The target is an ArnR1-like winged helix-turn-helix domain-containing protein from Thermicanus.

Target sequence: MACTKDGSPSPYMLELLRTLSTAANGLTEEEIIRQVSLPVFRIRSGLRELVQQGYLLKTDEGYHITEMGKEMFHSS

Starting minibinder sequence: SLLNSSATLRMRLYIPNPLGMSLKEFEALEKIVEKRLKKAGLEEVDVDKVLDKVFAKLEETGYDNVEAVVTREGIDVKAFPGPN

A model of the two together, with the target as the first chain:
Amino acid sequence: MACTKDGSPSPYMLELLRTLSTAANGLTEEEIIRQVSLPVFRIRSGLRELVQQGYLLKTDEGYHITEMGKEMFHSS
Amino acid sequence: SLLNSSATLRMRLYIPNPLGMSLKEFEALEKIVEKRLKKAGLEEVDVDKVLDKVFAKLEETGYDNVEAVVTREGIDVKAFPGPN
Repeated sequence: MACTKDGSPSPYMLELLRTLSTAANGLTEEEIIRQVSLPVFRIRSGLRELVQQGYLLKTDEGYHITEMGKEMFHSS
Repeated sequence: SLLNSSATLRMRLYIPNPLGMSLKEFEALEKIVEKRLKKAGLEEVDVDKVLDKVFAKLEETGYDNVEAVVTREGIDVKAFPGPN
């Protein structure tokens, strides 16, 4: 699931970024699952990849978009 | 084993509705896979990476059965049809 190099982010990666970009305080995984119309396995895989790439930050309180993630979303 | 570098887990999973699985069901599956990895001496293997490959194969094939072979070097998943 490559979304950071020659392959542009998949549509579902962009949907996750967009969702988190509108959430000032971040969102828990459960909140993301309720807001995004994707299967649970795809959401969990996408969140892990976005954290690994530095586009999201995971804390005990949930997922937060980073400045790098905001830039990735707006350039896509 | 001494180094666990040769540890191998071969596991069969039946997942009849992967696209409609709830978060609770997914978490239960994670715990099952984590337990099996631990039993096989593969607890350092990331459960989520195993399940990423499992669900990718199920989505690709449309089948509901998988066999995953997990080692420290990699994860190989094959899907097959029908009840088992």

All structures and binding effects described here come from computation, not from laboratory measurement.

## Round 1: positions 18, 19, 49 and 52

Changing the binder's proline 18 to valine, leucine 19 to arginine, lysine 49 to leucine and aspartate 52 to asparagine reduces predicted binding. In the loop, Val18 gains contact with target Phe41, but position 19 loses it. In helix 2, Leu49 rests against target Arg48, while Asn52 trades a salt bridge with that arginine for a hydrogen bond to target Ser45. Binder Asp46 pairs with Arg48 instead, apparently without making up the losses. The starting sequence remains the working design.

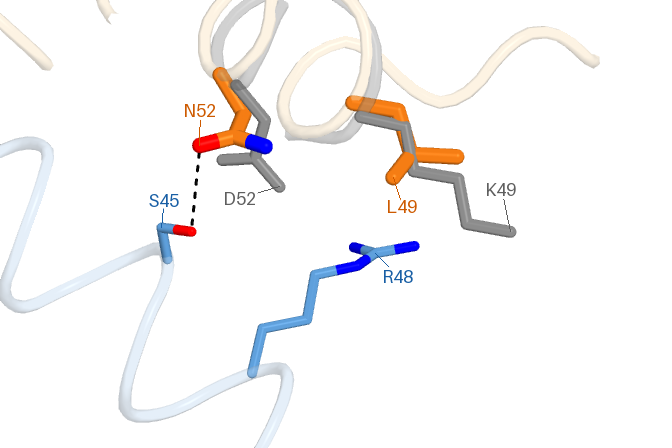
Aspartate 52 to asparagine and lysine 49 to leucine near target Ser45 and Arg48, with old side chains gray, new ones orange and target residues blue. Only one of the repeated predictions is pictured each time, with dashes for its possible hydrogen bonds; some don't hold up in repeat predictions, and the text doesn't count them.

## Round 2: positions 19, 22, 23 and 30

With leucine 19 to phenylalanine, serine 22 to aspartate, leucine 23 to methionine and glutamate 30 to glutamine, estimated affinity is far below the working design's. No reliable pose emerges. Neutral glutamine cannot keep the binder's Glu30 salt bridge to target Arg44, which may contribute, as may replacing Leu23 where helix 1 meets target Glu30 and Ile33.

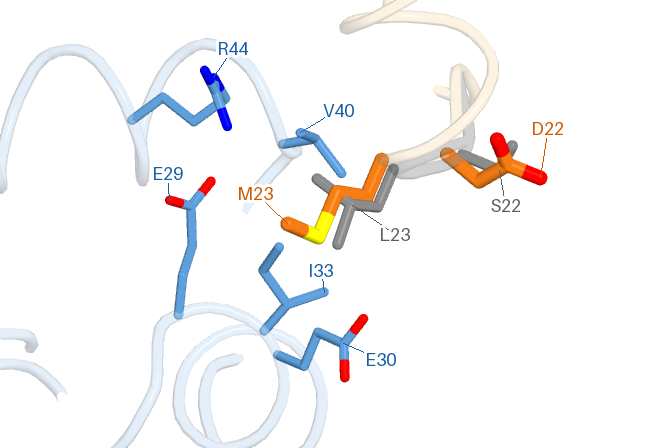
Leucine 23 to methionine and serine 22 to aspartate, with target Glu29, Glu30, Ile33, Val40 and Arg44.

## Round 3: positions 30 and 55

For the binder carrying glutamate 30 to leucine and phenylalanine 55 to tyrosine, predicted association is strongly disfavored, and its placement is uncertain. The charge facing target Arg44 is again removed, and the helix 2 ring that lay against target Phe41 gains a hydroxyl. Either could be responsible.

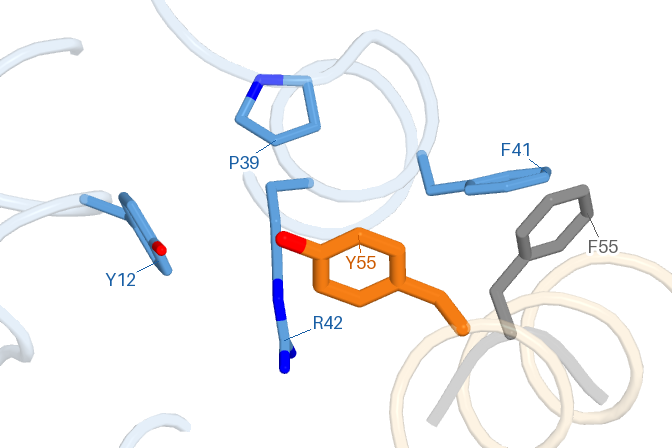
Phenylalanine 55 to tyrosine, with target Tyr12, Pro39, Phe41 and Arg42.

## Round 4: positions 19, 26, 48 and 55

Leucine 19 to alanine, phenylalanine 26 to glutamine, aspartate 48 to methionine and phenylalanine 55 to leucine make the modelled binding much worse, with no trustworthy pose. The binder's Leu19, Phe26 and Phe55 all touched target Phe41, so shrinking them plausibly dismantles a hydrophobic pocket. Methionine also lacks the charge that paired Asp48 with target Arg44.

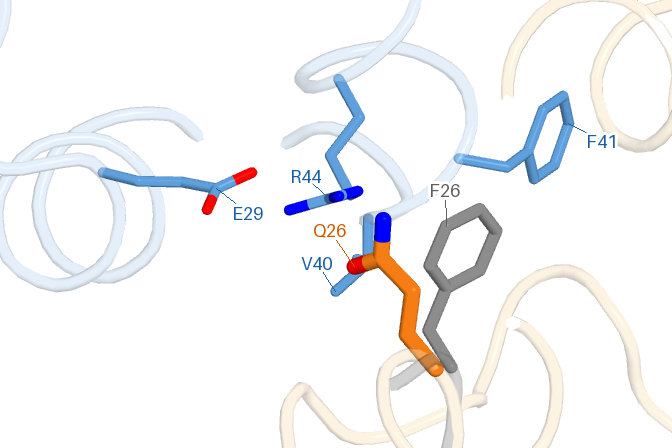
Phenylalanine 26 to glutamine, overlaid on the earlier design's pose, with target Glu29, Val40, Phe41 and Arg44.

## Round 5: positions 26 and 52

What phenylalanine 26 to aspartate and aspartate 52 to glutamate do is sharply reduce predicted binding. The binder finds no dependable position. Phe26 covered target Val40, Phe41 and Arg44, and a small acid probably suits that largely nonpolar patch poorly, despite the arginine. The longer Glu52 may also disturb the pairing with target Arg48.

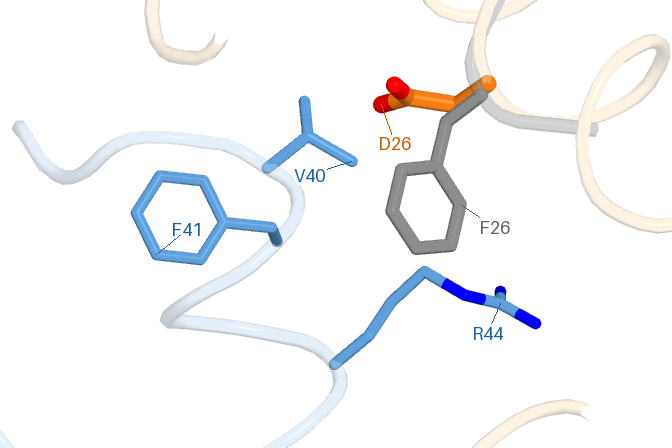
Phenylalanine 26 to aspartate, overlaid on the earlier design's pose, with target Val40, Phe41 and Arg44.

## Round 6: positions 5, 26, 54 and 56

The variant with serine 5 to proline, phenylalanine 26 to tyrosine, valine 54 to isoleucine and alanine 56 to methionine has higher estimated affinity and becomes the working design. Tyr26 keeps an aromatic ring against target Val40, Phe41 and Arg44. Met56 reaches target Met1, adding nonpolar contact that alanine did not make. Pro5 and Ile54 have no lasting target contact and could act through the fold. No single substitution can be credited.

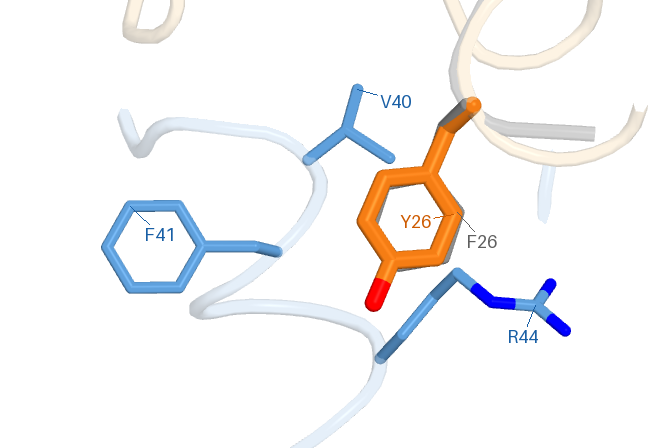
Phenylalanine 26 to tyrosine, with target Val40, Phe41 and Arg44.

## Round 7: positions 27 and 29

With glutamate 27 to leucine and leucine 29 to valine, predicted association is favored over the working design, and both are carried forward. Binder Glu27 sat close to the like charge of target Glu29, whereas neutral Leu27 just grazes target Arg44. Relief of repulsion may be part of the gain, though Val29, which has no steady target contact, could also contribute.

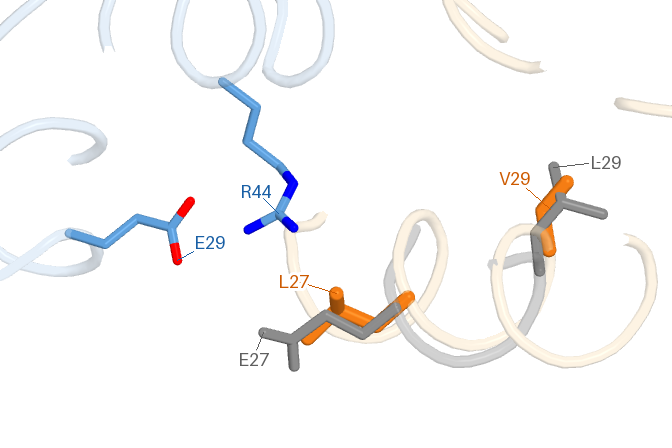
Glutamate 27 to leucine and leucine 29 to valine, with target Glu29 and Arg44.

## Round 8: positions 23 and 55

Leucine 23 to histidine and phenylalanine 55 to methionine make the binder attach less well in the model. His23 keeps leucine's contacts with target Glu29, Glu30 and Ile33 and adds a hydrogen bond to Glu29. Met55 still meets target Phe41, and binder Asp48 gains a salt bridge to target Arg44. These contacts do not explain the decline, though losing an aromatic ring might.

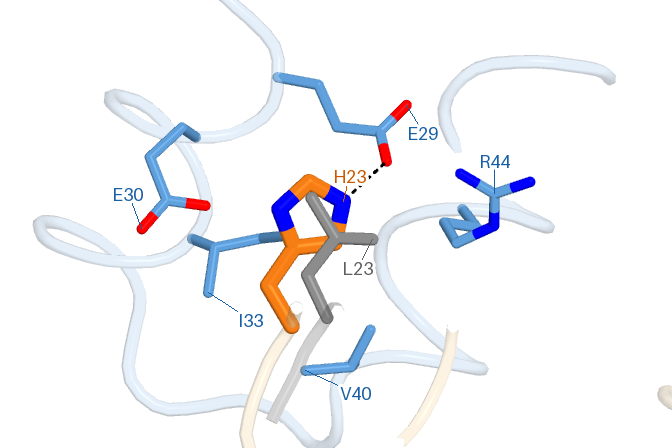
Leucine 23 to histidine, with target Glu29, Glu30, Ile33, Val40 and Arg44.

## Round 9: positions 21 and 27

Together, methionine 21 to phenylalanine and leucine 27 to asparagine greatly reduce predicted binding. Loop position 21 only brushes target Val40 before and after, while Asn27 gains a hydrogen bond to target Arg44. The contacts leave the drop unexplained, but a neutral residue at 27 evidently does not guarantee a good outcome.

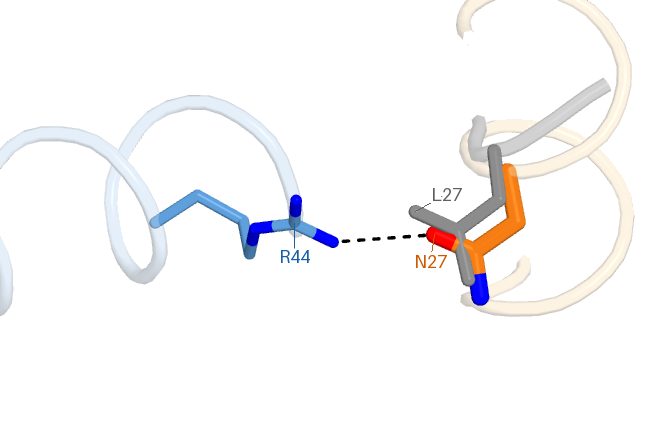
Leucine 27 to asparagine, with target Arg44.

## Round 10: positions 23 and 27

For leucine 23 to alanine with leucine 27 to valine, estimated affinity is lower than the working design's. Leu23 lay against target Glu29, Glu30 and Ile33, but alanine scarcely reaches Ile33 and Val40. Val27 loses the light touch on target Arg44. Shorter side chains probably leave this edge of the interface underfilled.

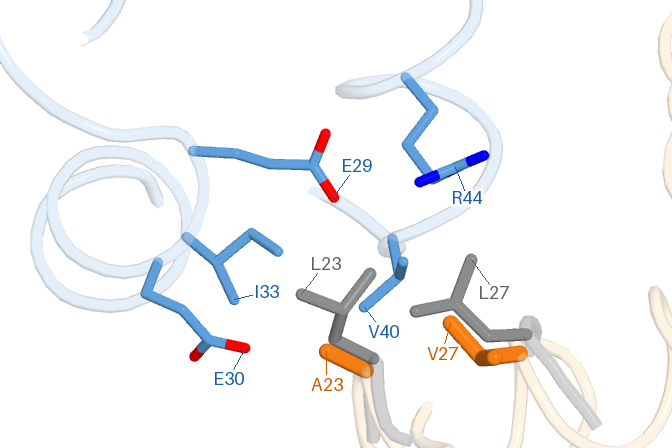
Leucine 23 to alanine and leucine 27 to valine, with target Glu29, Glu30, Ile33, Val40 and Arg44.

## Round 11: positions 19, 22, 23 and 26

For the binder carrying leucine 19 to arginine, serine 22 to tryptophan, leucine 23 to tyrosine and tyrosine 26 to methionine, computed association is heavily disfavored. The pose is unresolved. Possible causes include crowding at 22 and 23, a charge beside target Pro39 and Phe41, and loss of the ring over target Val40.

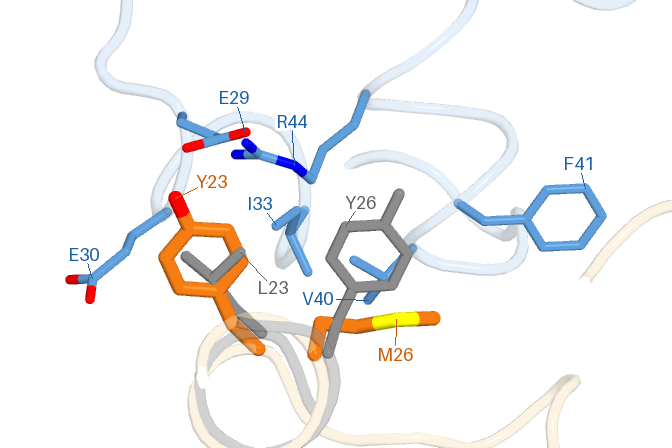
Leucine 23 to tyrosine and tyrosine 26 to methionine, overlaid on the earlier design's pose, with target Glu29, Glu30, Ile33, Val40, Phe41 and Arg44.

## Round 12: positions 19 and 52

Leucine 19 to valine and aspartate 52 to asparagine make predicted binding worse. Val19 retains target Pro39 but not Phe41, and binder Leu23 slips off target Glu29. In the working design, Asp52 both hydrogen-bonds to target Ser45 and forms a salt bridge with target Arg48. Asparagine keeps only the hydrogen bond, suggesting that the charge matters.

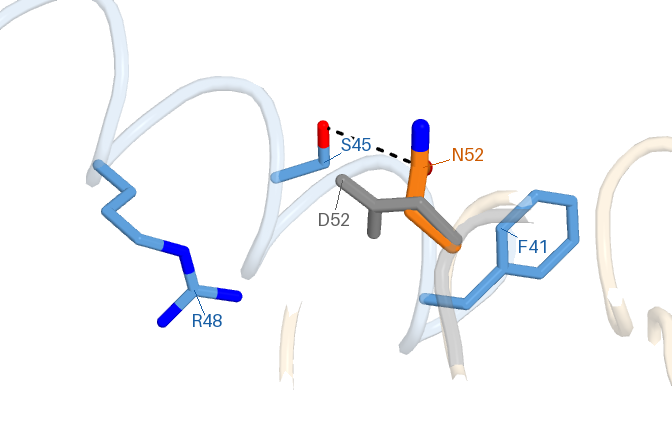
Aspartate 52 to asparagine, with target Phe41, Ser45 and Arg48.

## Round 13: positions 19 and 52

What leucine 19 to tryptophan and aspartate 52 to glycine do is cut predicted binding steeply. Despite its size, Trp19 contacts target Pro39 and misses Phe41, so shape seems more important than bulk. Gly52 gives up target Ser45 and Arg48, and its flexibility may loosen helix 2.

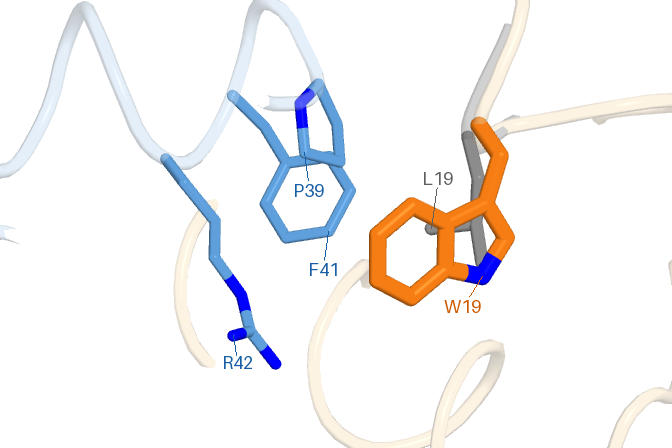
Leucine 19 to tryptophan, with target Pro39, Phe41 and Arg42.

## Round 14: positions 52 and 59

With aspartate 52 to serine and glutamate 59 to threonine, estimated affinity falls far below the working design's. Glu59 lay against target Phe41 and paired with target Arg42, but threonine hardly reaches either. Ser52 only skims target Ser45. Target Arg48 loses the binder's Asp48 and Asp52 as charge partners, and gaining Asp46 apparently cannot compensate.

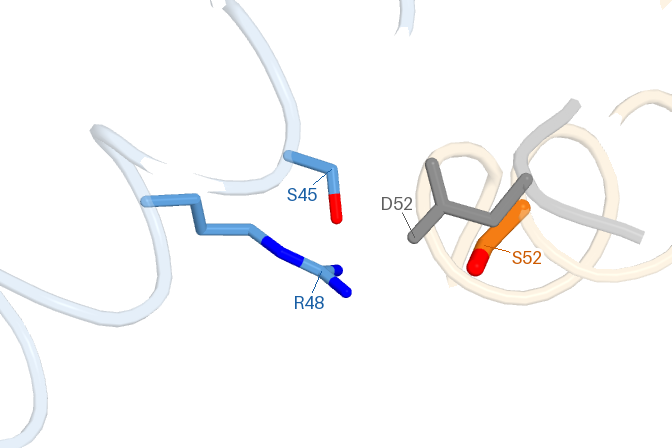
Aspartate 52 to serine, with target Ser45 and Arg48.

## Round 15: positions 55 and 59

For phenylalanine 55 to tyrosine with glutamate 59 to glutamine, modelled association is strongly disfavored. Both residues still contact target Phe41, but the salt bridge to target Arg42 becomes a hydrogen bond. The lost charge may be costly. So may the hydroxyl, since Tyr55 also features in round 3's large decline.

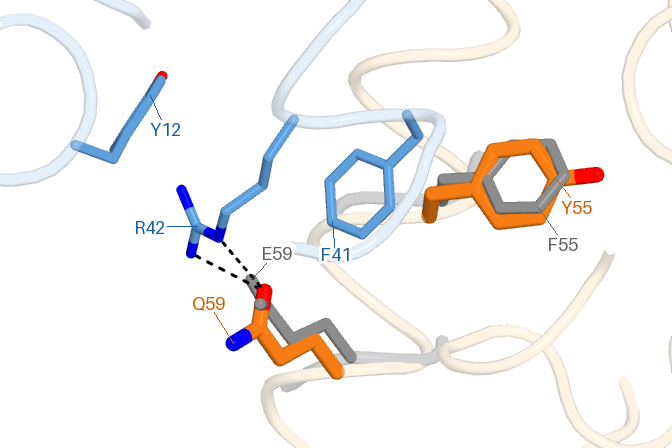
Glutamate 59 to glutamine and phenylalanine 55 to tyrosine, with target Tyr12, Phe41 and Arg42.

## Round 16: positions 19, 48, 52 and 55

Leucine 19 to isoleucine, aspartate 48 to threonine, aspartate 52 to glutamate and phenylalanine 55 to methionine weaken computed binding. Thr48 touches target Ser45 and Arg48, and Glu52 hydrogen-bonds to Ser45 and the backbone of target Met1. Neither keeps its salt bridge to Arg48, though binder Asp46 forms one. Met55 stays on target Phe41, while Ile19 and binder Glu59 lose it. The losses seem to outweigh the new contacts.

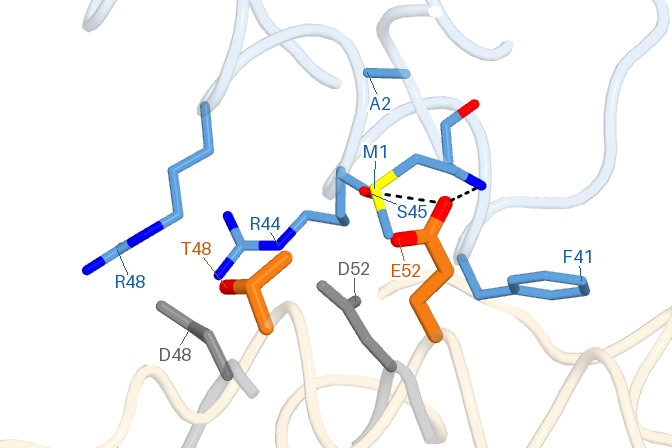
Aspartate 52 to glutamate and aspartate 48 to threonine, with target Met1, Ala2, Phe41, Arg44, Ser45 and Arg48.

## Round 17: positions 48 and 55

Together, aspartate 48 to glutamate and phenylalanine 55 to serine greatly reduce predicted binding. Glu48 extends its charge pairing from target Arg48 to Arg44 as well, which looks helpful. Ser55 still touches target Phe41 but offers little nonpolar surface, making it the likelier cause.

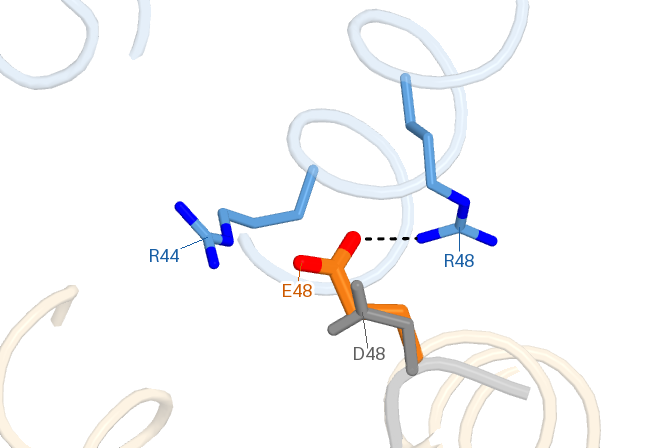
Aspartate 48 to glutamate, with target Arg44 and Arg48.

## Round 18: positions 23, 26, 55 and 56

The variant with leucine 23 to valine, tyrosine 26 to glutamate, phenylalanine 55 to alanine and methionine 56 to isoleucine has much lower estimated affinity and no credible pose. Both binder rings flanking target Phe41 are gone, probably the main harm. Shorter side chains at 23 and 56 may also miss target Ile33 and Met1.

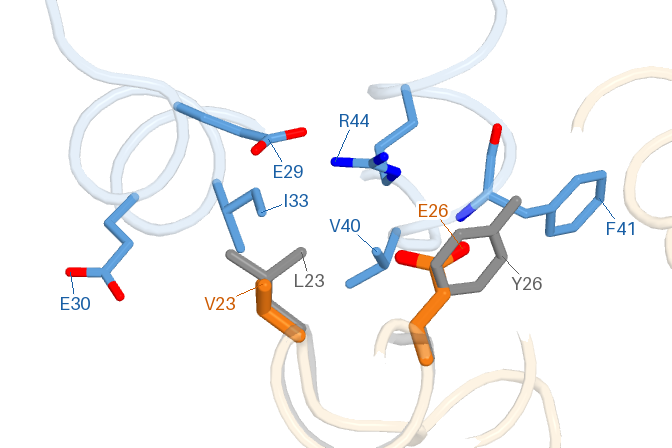
Leucine 23 to valine and tyrosine 26 to glutamate, overlaid on the earlier design's pose, with target Glu29, Glu30, Ile33, Val40, Phe41 and Arg44.

## The resulting design

The best design is that of round 7, which includes the round 6 substitutions. It is predicted to bind far better than the start, with a confidently modelled interface.

Final sequence: SLLNPSATLRMRLYIPNPLGMSLKEYLAVEKIVEKRLKKAGLEEVDVDKVLDKIFMKLEETGYDNVEAVVTREGIDVKAFPGPN

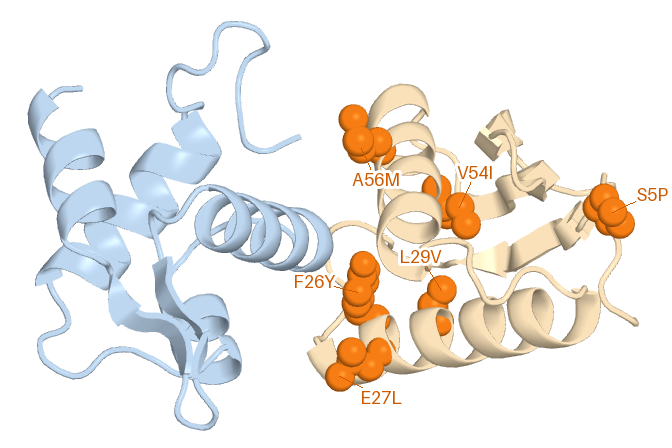
The final complex, with the target pale blue, the binder pale orange and side chains that differ from the start as orange spheres.

## What this target wants

The predictions favor a hydrophobic pocket around target Phe41, built from binder Leu19, an aromatic ring at 26 and Phe55. Leu23 extends the interface to target Ile33, and Met56 to target Met1. Around this core they favor acids facing the target's arginines: binder Glu30 for Arg44, Asp48 and Asp52 for Arg48, and Glu59 for Arg42. Near target Glu29, they favor leucine over glutamate at binder position 27.

They disfavor small or polar replacements in the pocket, reshaping Leu19, and neutralizing the arginines' partners, even where a hydrogen bond remains. Every round changes several residues, so these preferences for individual positions remain inferences.